# Shaping a minibinder against a SnoaL-like protein

A tryptophan on a β-strand, with phenylalanine and tyrosine side chains nearby, marks the binding site on this SnoaL-like domain-containing protein from Streptomycetaceae. The starting binder has 63 residues and three helices. All structures and effects on binding described here come from computational prediction, not from measurement.

Target sequence: MPAPQEDVDAIVAFVAGVQHAQRNALPDAFLDGFREDAIWTTAHGKRLTGLPEISAFTRKVLPPQADSPVTATYTVDLILFVRPDIAAVKIRQRPVARDDGRFLDEIFHGQEDPSALMAAHPEAVPGTPTYVLAKDDGVWRIAAAQNTQVLDVETLTAG

Starting binder: MKLDYAELLELDVEEYVDRIREYEEEYIEELLEELRENGTDTPESEEAVVIAVAAEFESAFRA

Predicted starting complex, target first:
Amino acid sequence: MPAPQEDVDAIVAFVAGVQHAQRNALPDAFLDGFREDAIWTTAHGKRLTGLPEISAFTRKVLPPQADSPVTATYTVDLILFVRPDIAAVKIRQRPVARDDGRFLDEIFHGQEDPSALMAAHPEAVPGTPTYVLAKDDGVWRIAAAQNTQVLDVETLTAG
Amino acid sequence: MKLDYAELLELDVEEYVDRIREYEEEYIEELLEELRENGTDTPESEEAVVIAVAAEFESAFRA
């Protein structure tokens, strides 16, 4: 039986590769991480079924010269091996400014006197995607990805 | 201006992205105009508006 640590390391490296591809506008590298039959539901609920649809979306939102002022850090929080070759992975995504790496979820939520516009609008919130990864011929790829925005429960109950 | 997500989720991928990007641009301009009307527009507050809106919409595009 292959050692679980080798697969843990491969999965951590896989997620680091997703972050790298997103940060550096590398759509081919990003898409290489998906199975042909993968399903991805975005944080806003858009379901993308199959690699052709995922590719069309990705090439539109992450063209090679994309330079959005915002990227994210990706941290693996939990890996559950459902089978030796199937893993459920929880990731924490925190939004960061591209130019200096500052965490945007701290800046906007911690400002004491933001402009009224900043205080009244949805702000950068972390994401908590789940990836279901499958290992085919020794390579882990996304079979399913579901992103979810983290709501600030204390804001909902602070009244 | 308000996004109708029920309508948006039924669009094909390319039209969905175009509509979201269009809304993002319009929303940024609305917020920048409000800063000007309130007399609170500075290079810093304008940058903060752009970054805050981008952070929200880029989260929808990441896996």
């Amino acid at each position: 039986m292959p050692a679980p640590q080798e697969d843990v390391d491969a999965i951590v490296a896989f997620v680091a590769g997703v972050q790298h591809a997103q940060r550096n506008a590398l759509p081919d590298a990003f898409l290489d991480g998906f199975r042909e039959d993968a399903i991805w539901t975005t944080a806003h609920g858009k379901r993308l079924t199959g690699l052709p649809e995922i590719s069309a979306f990705t090439r539109k939102v992450l063209p090679p010269q994309a330079d959005s002022p915002v990227t994210a850090t990706y941290t693996v929080d939990l890996i559950l091996f459902v089978r030796p070759d199937i893993a459920a992975v929880k990731i924490r995504q925190r939004p960061v400014a591209r130019d200096d790496g500052r965490f945007l979820d701290e800046i906007f939520h911690g400002q004491e006197d933001p402009s009224a516009l900043m205080a009244a609008h949805p702000e950068a919130v972390p994401g908590t995607p789940t990836y279901v990864l499958a290992k085919d011929d020794g390579v882990w790829r996304i079979a399913a990805a579901q992103n979810t925005q983290v709501l600030d429960v204390e804001t909902l109950t602070a009244g | 201006m308000k996004l109708d997500y029920a309508e948006l989720l039924e669009l094909d991928v390319e039209e969905y992205v175009d509509r979201i990007r269009e809304y993002e641009e319009e929303y940024i301009e609305e917020l920048l105009e409000e800063l000007r009307e309130n007399g609170t527009d500075t290079p810093e507050s304008e940058e903060a508006v752009v970054i805050a809106v981008a952070a929200e919409f880029e989260s929808a595009f990441r896996a």

Each design makes changes to the best binder so far, called the parent sequence.

## L8G and L9F

What happens when helix 1 takes L8G and L9F?

The modelled interaction gets much weaker. In the parent, binder L8 grazes target K46, while L9 rests against target G45 and K46 and makes a backbone hydrogen bond to the latter. The variant cannot be placed reliably, so its contacts are unknown. Glycine may loosen the helix, or phenylalanine may fit poorly beside the target strand.

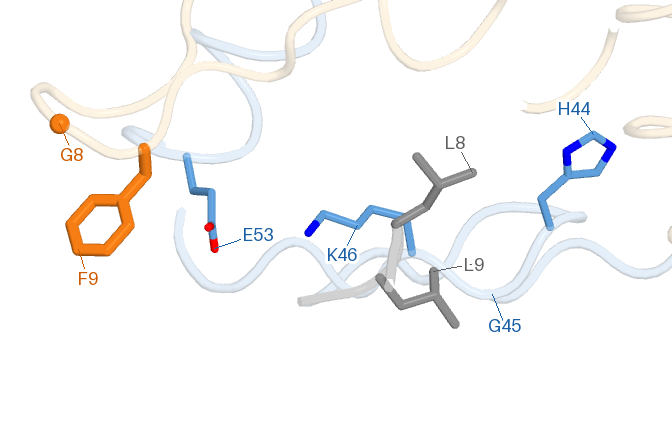
L8G and L9F are overlaid on the parent pose near target H44, G45 and K46, with old side chains gray, new ones orange and target residues blue. The close-ups each come from a single predicted structure, whose polar contacts are dashed; the text follows the consensus of the predictions, so the two can differ.

## V17M and I51F

How does the binder fare with V17M in helix 2 and I51F in helix 3?

The pair is computed to be unfavorable. Methionine keeps the valine's contacts with target K60 and V61 but loses F57. Phenylalanine stays on target P69 and L104, trading F108 for V70 and A97. Binder E56 also loses its hydrogen bonds to target H44 and Q149. Both replacements are hydrophobic, which suggests that shape matters too in at least one of these spots.

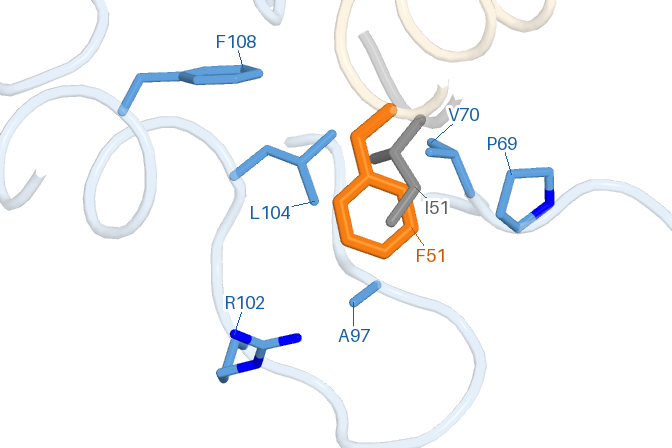
I51F is shown among target P69, V70, A97, L104 and F108.

## E34R and A63T

What do E34R in helix 2 and A63T at the C-terminus do?

They are predicted to diminish binding. Binder E34 lies against target L117, which arginine only brushes. Threonine keeps the alanine's aromatic neighbors, target F30, W40 and Y131, adds F34 and still hydrogen bonds to Y131. A branched, polar side chain may suit this pocket less well than a methyl group, though either change could be responsible.

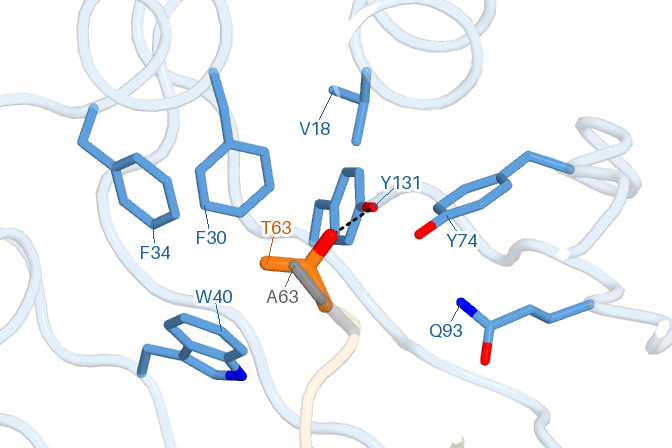
A63T appears with target F30, F34, W40 and Y131.

## V17Y and A63Y

What follows from introducing tyrosines through V17Y and A63Y?

The modelled interface deteriorates sharply. Like methionine before it, binder Y17 touches target K60 and V61 but misses F57. Binder Y63 sits against target F30, F34 and W40 and forms a hydrogen bond to T58, while binder E56 loses its bonds to target H44 and Q149. Accommodating the large rings may shift the binder at a cost that the new contacts do not repay.

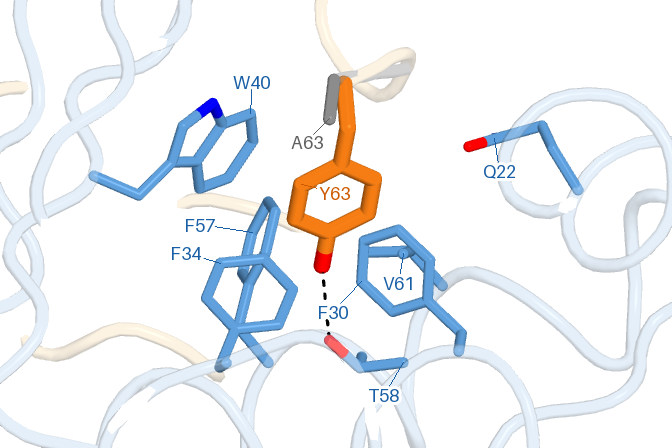
A63Y is drawn beside target F30, F34, W40 and T58.

## Y27S, L35F and E58N

How do Y27S and L35F in helix 2 combine with E58N in helix 3?

Together they make the modelled interaction weaker. Binder Y27 leans on target H121 and hydrogen bonds to it, whereas the short serine hardly reaches it. Position 35 stays against target L117, and N58 turns a packing contact with target S68 into a hydrogen bond. Binder E56 switches from target H44 and Q149 to H121, so the cost may lie in this reshuffling of polar partners.

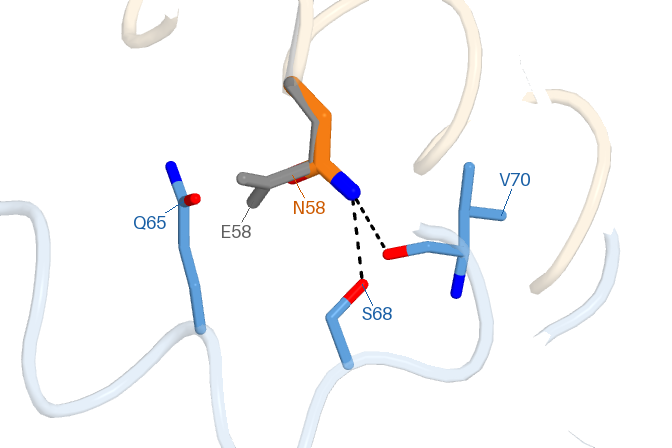
E58N is shown with target Q65, S68 and V70.

## Y27H and E58N

What if E58N is paired with Y27H?

This combination is also computed to be unfavorable. Binder N58 hydrogen bonds to target S68 and the backbone of V70, but histidine keeps little of the tyrosine's contact with target H121. Binder E56 and S59 lose their bonds to target Q149, and E56 its bond to target H44. This design and the previous one both remove Y27 and introduce N58, so those effects cannot be separated.

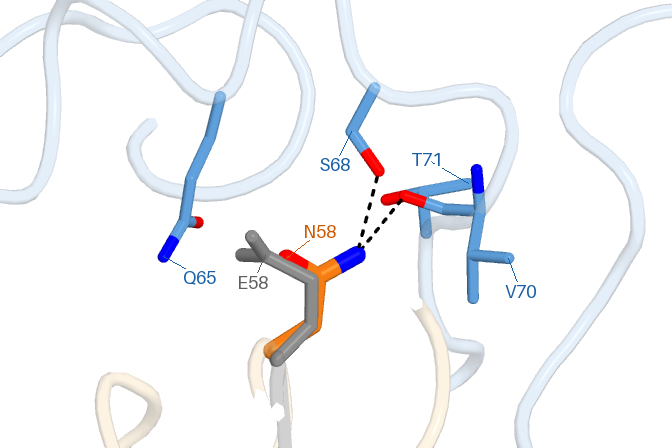
E58N appears beside target Q65, S68, V70 and T71.

## V13W, L35Y and F61M

What comes of V13W and L35Y in helix 2, with F61M in helix 3?

The modelled interface deteriorates. Tryptophan keeps the valine's contacts with target E53, A56 and F57 and extends to L48 and K60. Tyrosine gives up the leucine's hold on target L117, while methionine meets target F57 and V61, as phenylalanine does. A flexible chain may fill that space less well than an aromatic ring, but the contacts single out no cause.

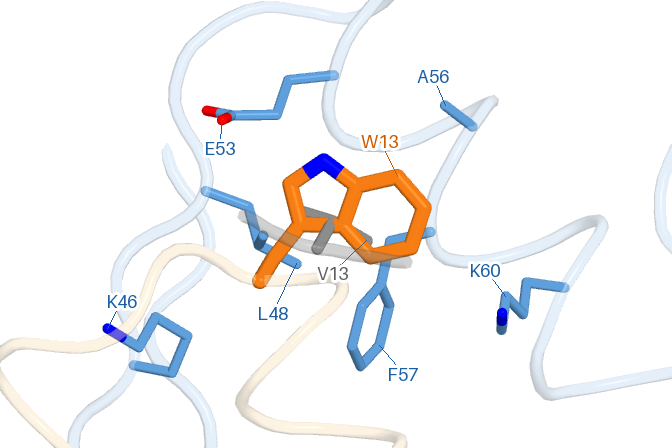
V13W is drawn with target L48, E53, A56, F57 and K60.

## L11R, S59L and F61Y

How does the binder respond to L11R in its first loop, plus S59L and F61Y in helix 3?

These changes are predicted to diminish binding greatly. In the parent, binder L11 makes a backbone hydrogen bond to target K46, binder S59 bonds to target Q149, and binder F61 lies on target F57 and V61. No trustworthy pose emerges for the variant. Leucine cannot replace the serine's hydroxyl, and tyrosine brings a hydroxyl to a hydrophobic patch, so either might contribute.

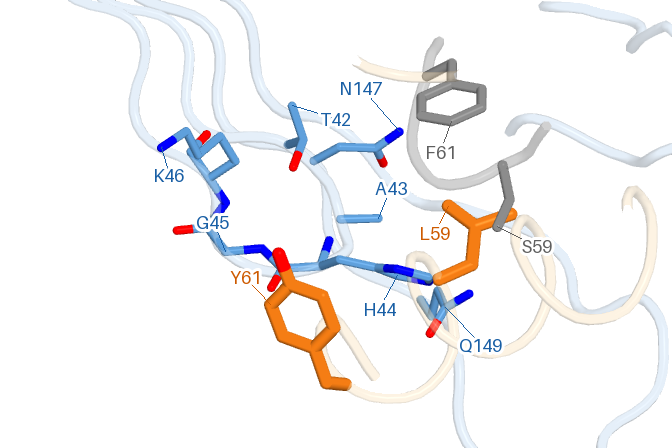
S59L and F61Y are overlaid on the parent pose near target T42, H44, N147 and Q149.

## V13P and E47R

What is the effect of V13P in helix 2 and E47R in helix 3?

The modelled interaction gets stronger, and this design becomes the parent sequence. Binder E47 has no lasting partner, whereas arginine forms salt bridges with target D99 and D100. Reversing the charge plausibly suits that acidic loop. Proline keeps the valine's contacts with target E53, A56 and F57 and adds L48. It sits near the start of its helix, where proline is usually well tolerated. Either change, or both, may supply the gain.

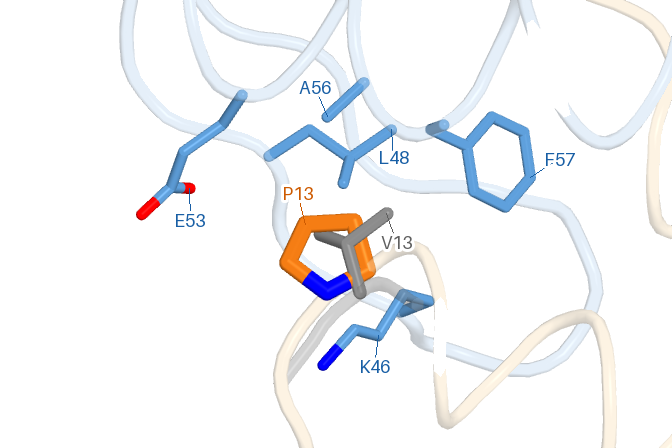
V13P is shown among target K46, L48, E53, A56 and F57.

## T40I and E56F

What happens with T40I in the loop before helix 3 and E56F within that helix?

Predicted binding is essentially unchanged, and the parent sequence stays. Binder T40 has no stable contact, and isoleucine only skims target E112. Phenylalanine gives up the glutamate's side-chain bonds to target H44 and Q149, but rests on H44 and makes a backbone hydrogen bond to it. Binder S59 also gains a bond to that histidine. The glutamate's bonds therefore look replaceable, which cautions against blaming earlier setbacks on their loss alone.

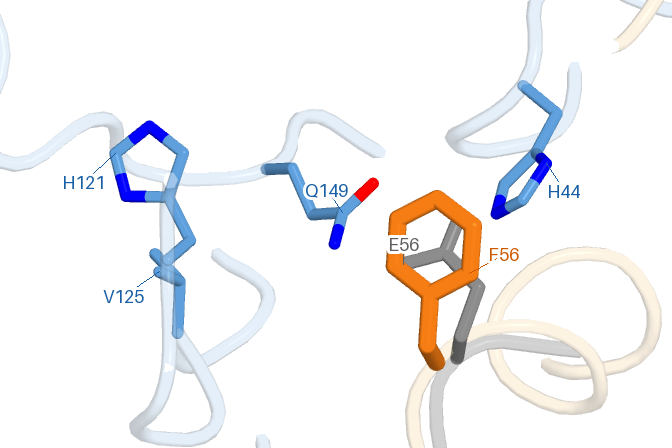
E56F appears with target H44, H121, V125 and Q149.

## N38Y, A48V and A63F

Where do N38Y in helix 2, A48V in helix 3 and the terminal A63F lead?

They lead to a weaker modelled interaction. Position 38 has no persistent contact before or after, and position 48 moves from target L117 to F108. Binder F63 adds target F34, I142 and A145 to the alanine's neighbors, while binder P13 loses target A56 and F57. As with threonine and tyrosine, a larger terminal residue touches more yet accompanies a setback. The pocket may favor a small group, although none of these changes is tested alone.

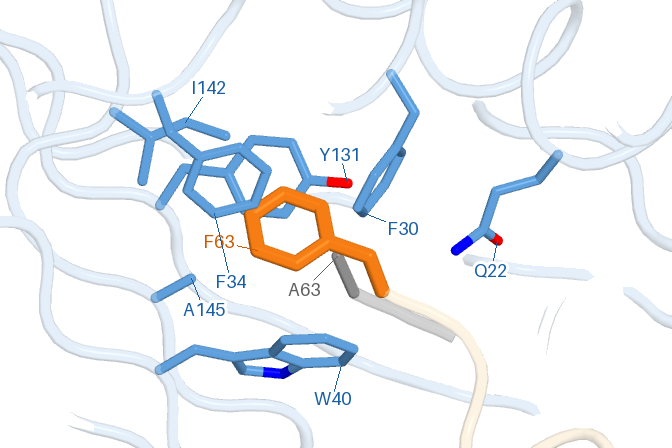
A63F is drawn among target F30, F34, W40, Y131, I142 and A145.

## Y16S, I20V and A48K

What do Y16S and I20V in helix 2 do alongside A48K in helix 3?

They are predicted to boost binding, and all three join P13 and R47 in the parent sequence. Where alanine touches target L117, lysine lies along target I107 and F108 and hydrogen bonds to Q111, a fitting use of its hydrocarbon stem and charged tip.

Serine gives up the tyrosine's packing against target K46 and F57, while V20 reaches target H44, which I20 does not steadily contact. Binder R21 gains target P64 and binder I51 gains target F108, though binder Y5 loses its bond to target H44. Smaller side chains may let helix 2 settle differently, but the credit cannot be divided among the changes.

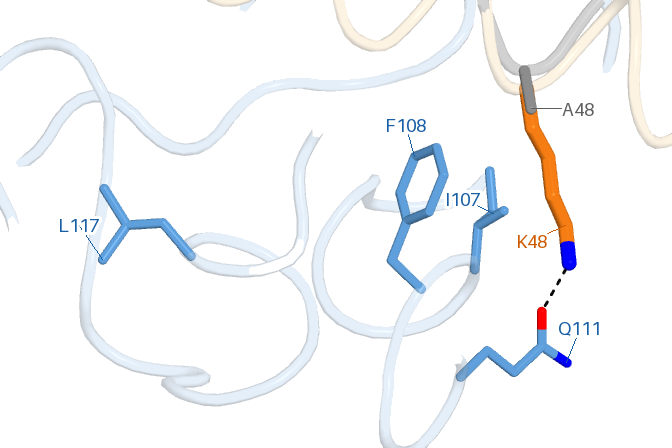
A48K is shown beside target I107, F108, Q111 and L117.

## I51L and E56F

How does helix 3 take to I51L and E56F?

The pair is computed to be highly unfavorable. In the parent, binder I51 nestles among target P69, V70, L104, I107 and F108, while binder E56 now only grazes target Q149. The variant has no dependable placement. Since E56F appears in an earlier neutral design, suspicion falls on leucine's different branching, but the parent has since changed and phenylalanine could now matter too.

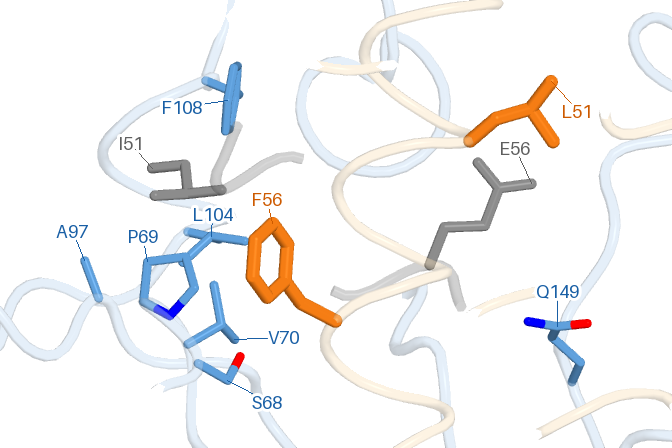
I51L and E56F are overlaid on the parent pose with target P69, V70, L104, F108 and Q149.

## K48R, I51V and E56F

What if E56F comes with K48R and I51V?

The modelled interface deteriorates. Arginine keeps target F108 but loses the lysine's contact with I107 and its bond to Q111. Valine holds target P69 and L104, yet misses V70, I107 and F108. Binder F56 makes a backbone hydrogen bond to target Q149. Thinner coverage of the hydrophobic patch is a plausible reason for the decline.

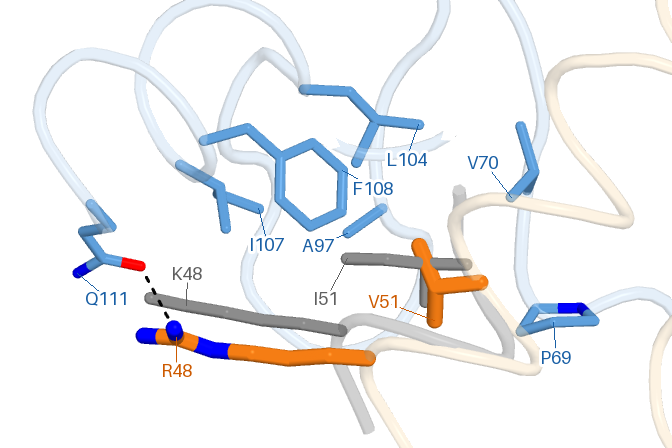
I51V and K48R appear with target P69, V70, L104, I107, F108 and Q111.

## T40I and A52G

What results from the loop change T40I together with A52G in helix 3?

The modelled interaction gets weaker. Position 40 goes from no regular partner to a glancing contact with target D113. Binder A52 presses its methyl group against target F108, whereas glycine scarcely meets L104 or F108. Binder F61 also loses target F57. Removing the methyl may cost both packing and helix stability.

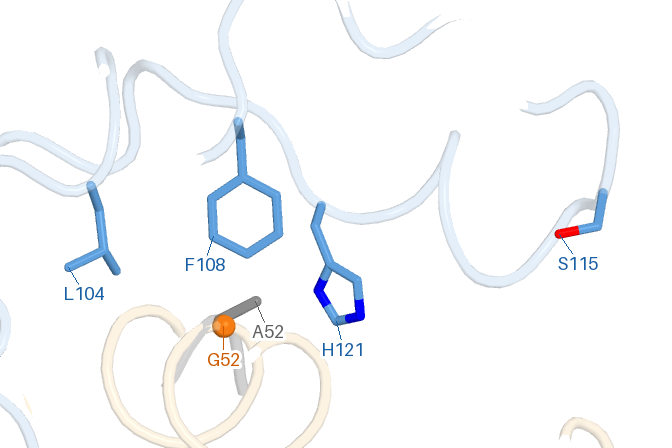
A52G is drawn near target L104, F108, S115 and H121.

## K2N and L31F

How do K2N near the N-terminus and L31F in helix 2 affect the complex?

They are predicted to diminish binding severely. In the parent, binder K2 only brushes target G159, and binder L31 has no sustained target contact. The variant's position is too uncertain to interpret, and the parent's contacts do not explain so large a loss.

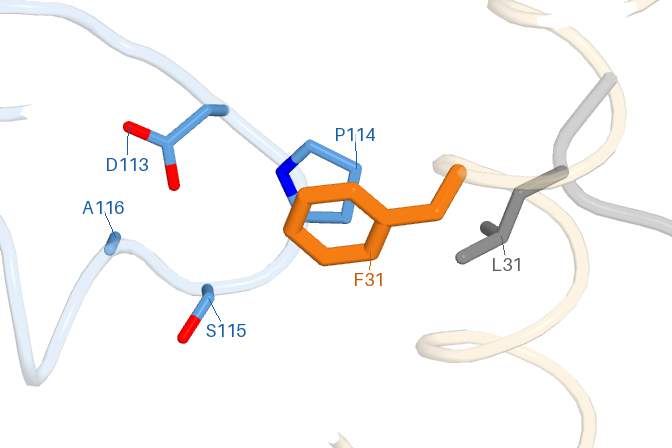
L31F is overlaid on the parent pose beside target D113, P114, S115 and A116.

## The design with V13P, Y16S, I20V, E47R and A48K

The best design overall carries these five changes. Its modelled interaction is far stronger than that of the starting binder, and its interface is predicted with confidence.

Final sequence: MKLDYAELLELDPEESVDRVREYEEEYIEELLEELRENGTDTPESERKVVIAVAAEFESAFRA

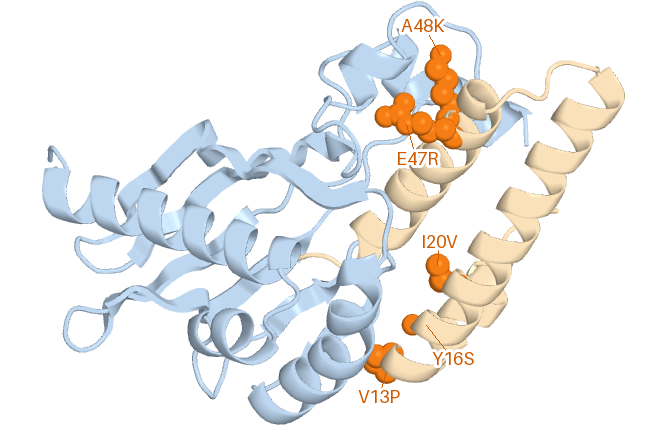
The whole final complex shows the target in pale blue and the binder in pale orange, with side chains that differ from the start as orange spheres.

## What does this target want from a binder?

Along helix 3, the predictions favor positive charge next to closely fitted hydrophobic residues. Binder R47 pairs with target D99 and D100, and binder K48 spans target I107, F108 and Q111. Isoleucine at 51 and alanine at 52 cover the patch around target F108. Farther along, binder F61 meets target F57 and V61, and the small binder A63 sits against target F30 and W40, with a backbone bond to Y131.

On helix 2, the favored design has compact residues at 13, 16, 17 and 20, with binder V17 on target F57, K60 and V61, and binder D18 forming a salt bridge to that lysine. Binder L8, L9 and L11 hold target K46 through backbone hydrogen bonds.

The predictions argue against enlarging binder positions 17 or 63, reshaping I51, replacing Y27 or F61, or putting glycine into the helices. Each of these lessons is inferred from changes made in combination, and extra contacts at one position often come with a weaker modelled interface overall.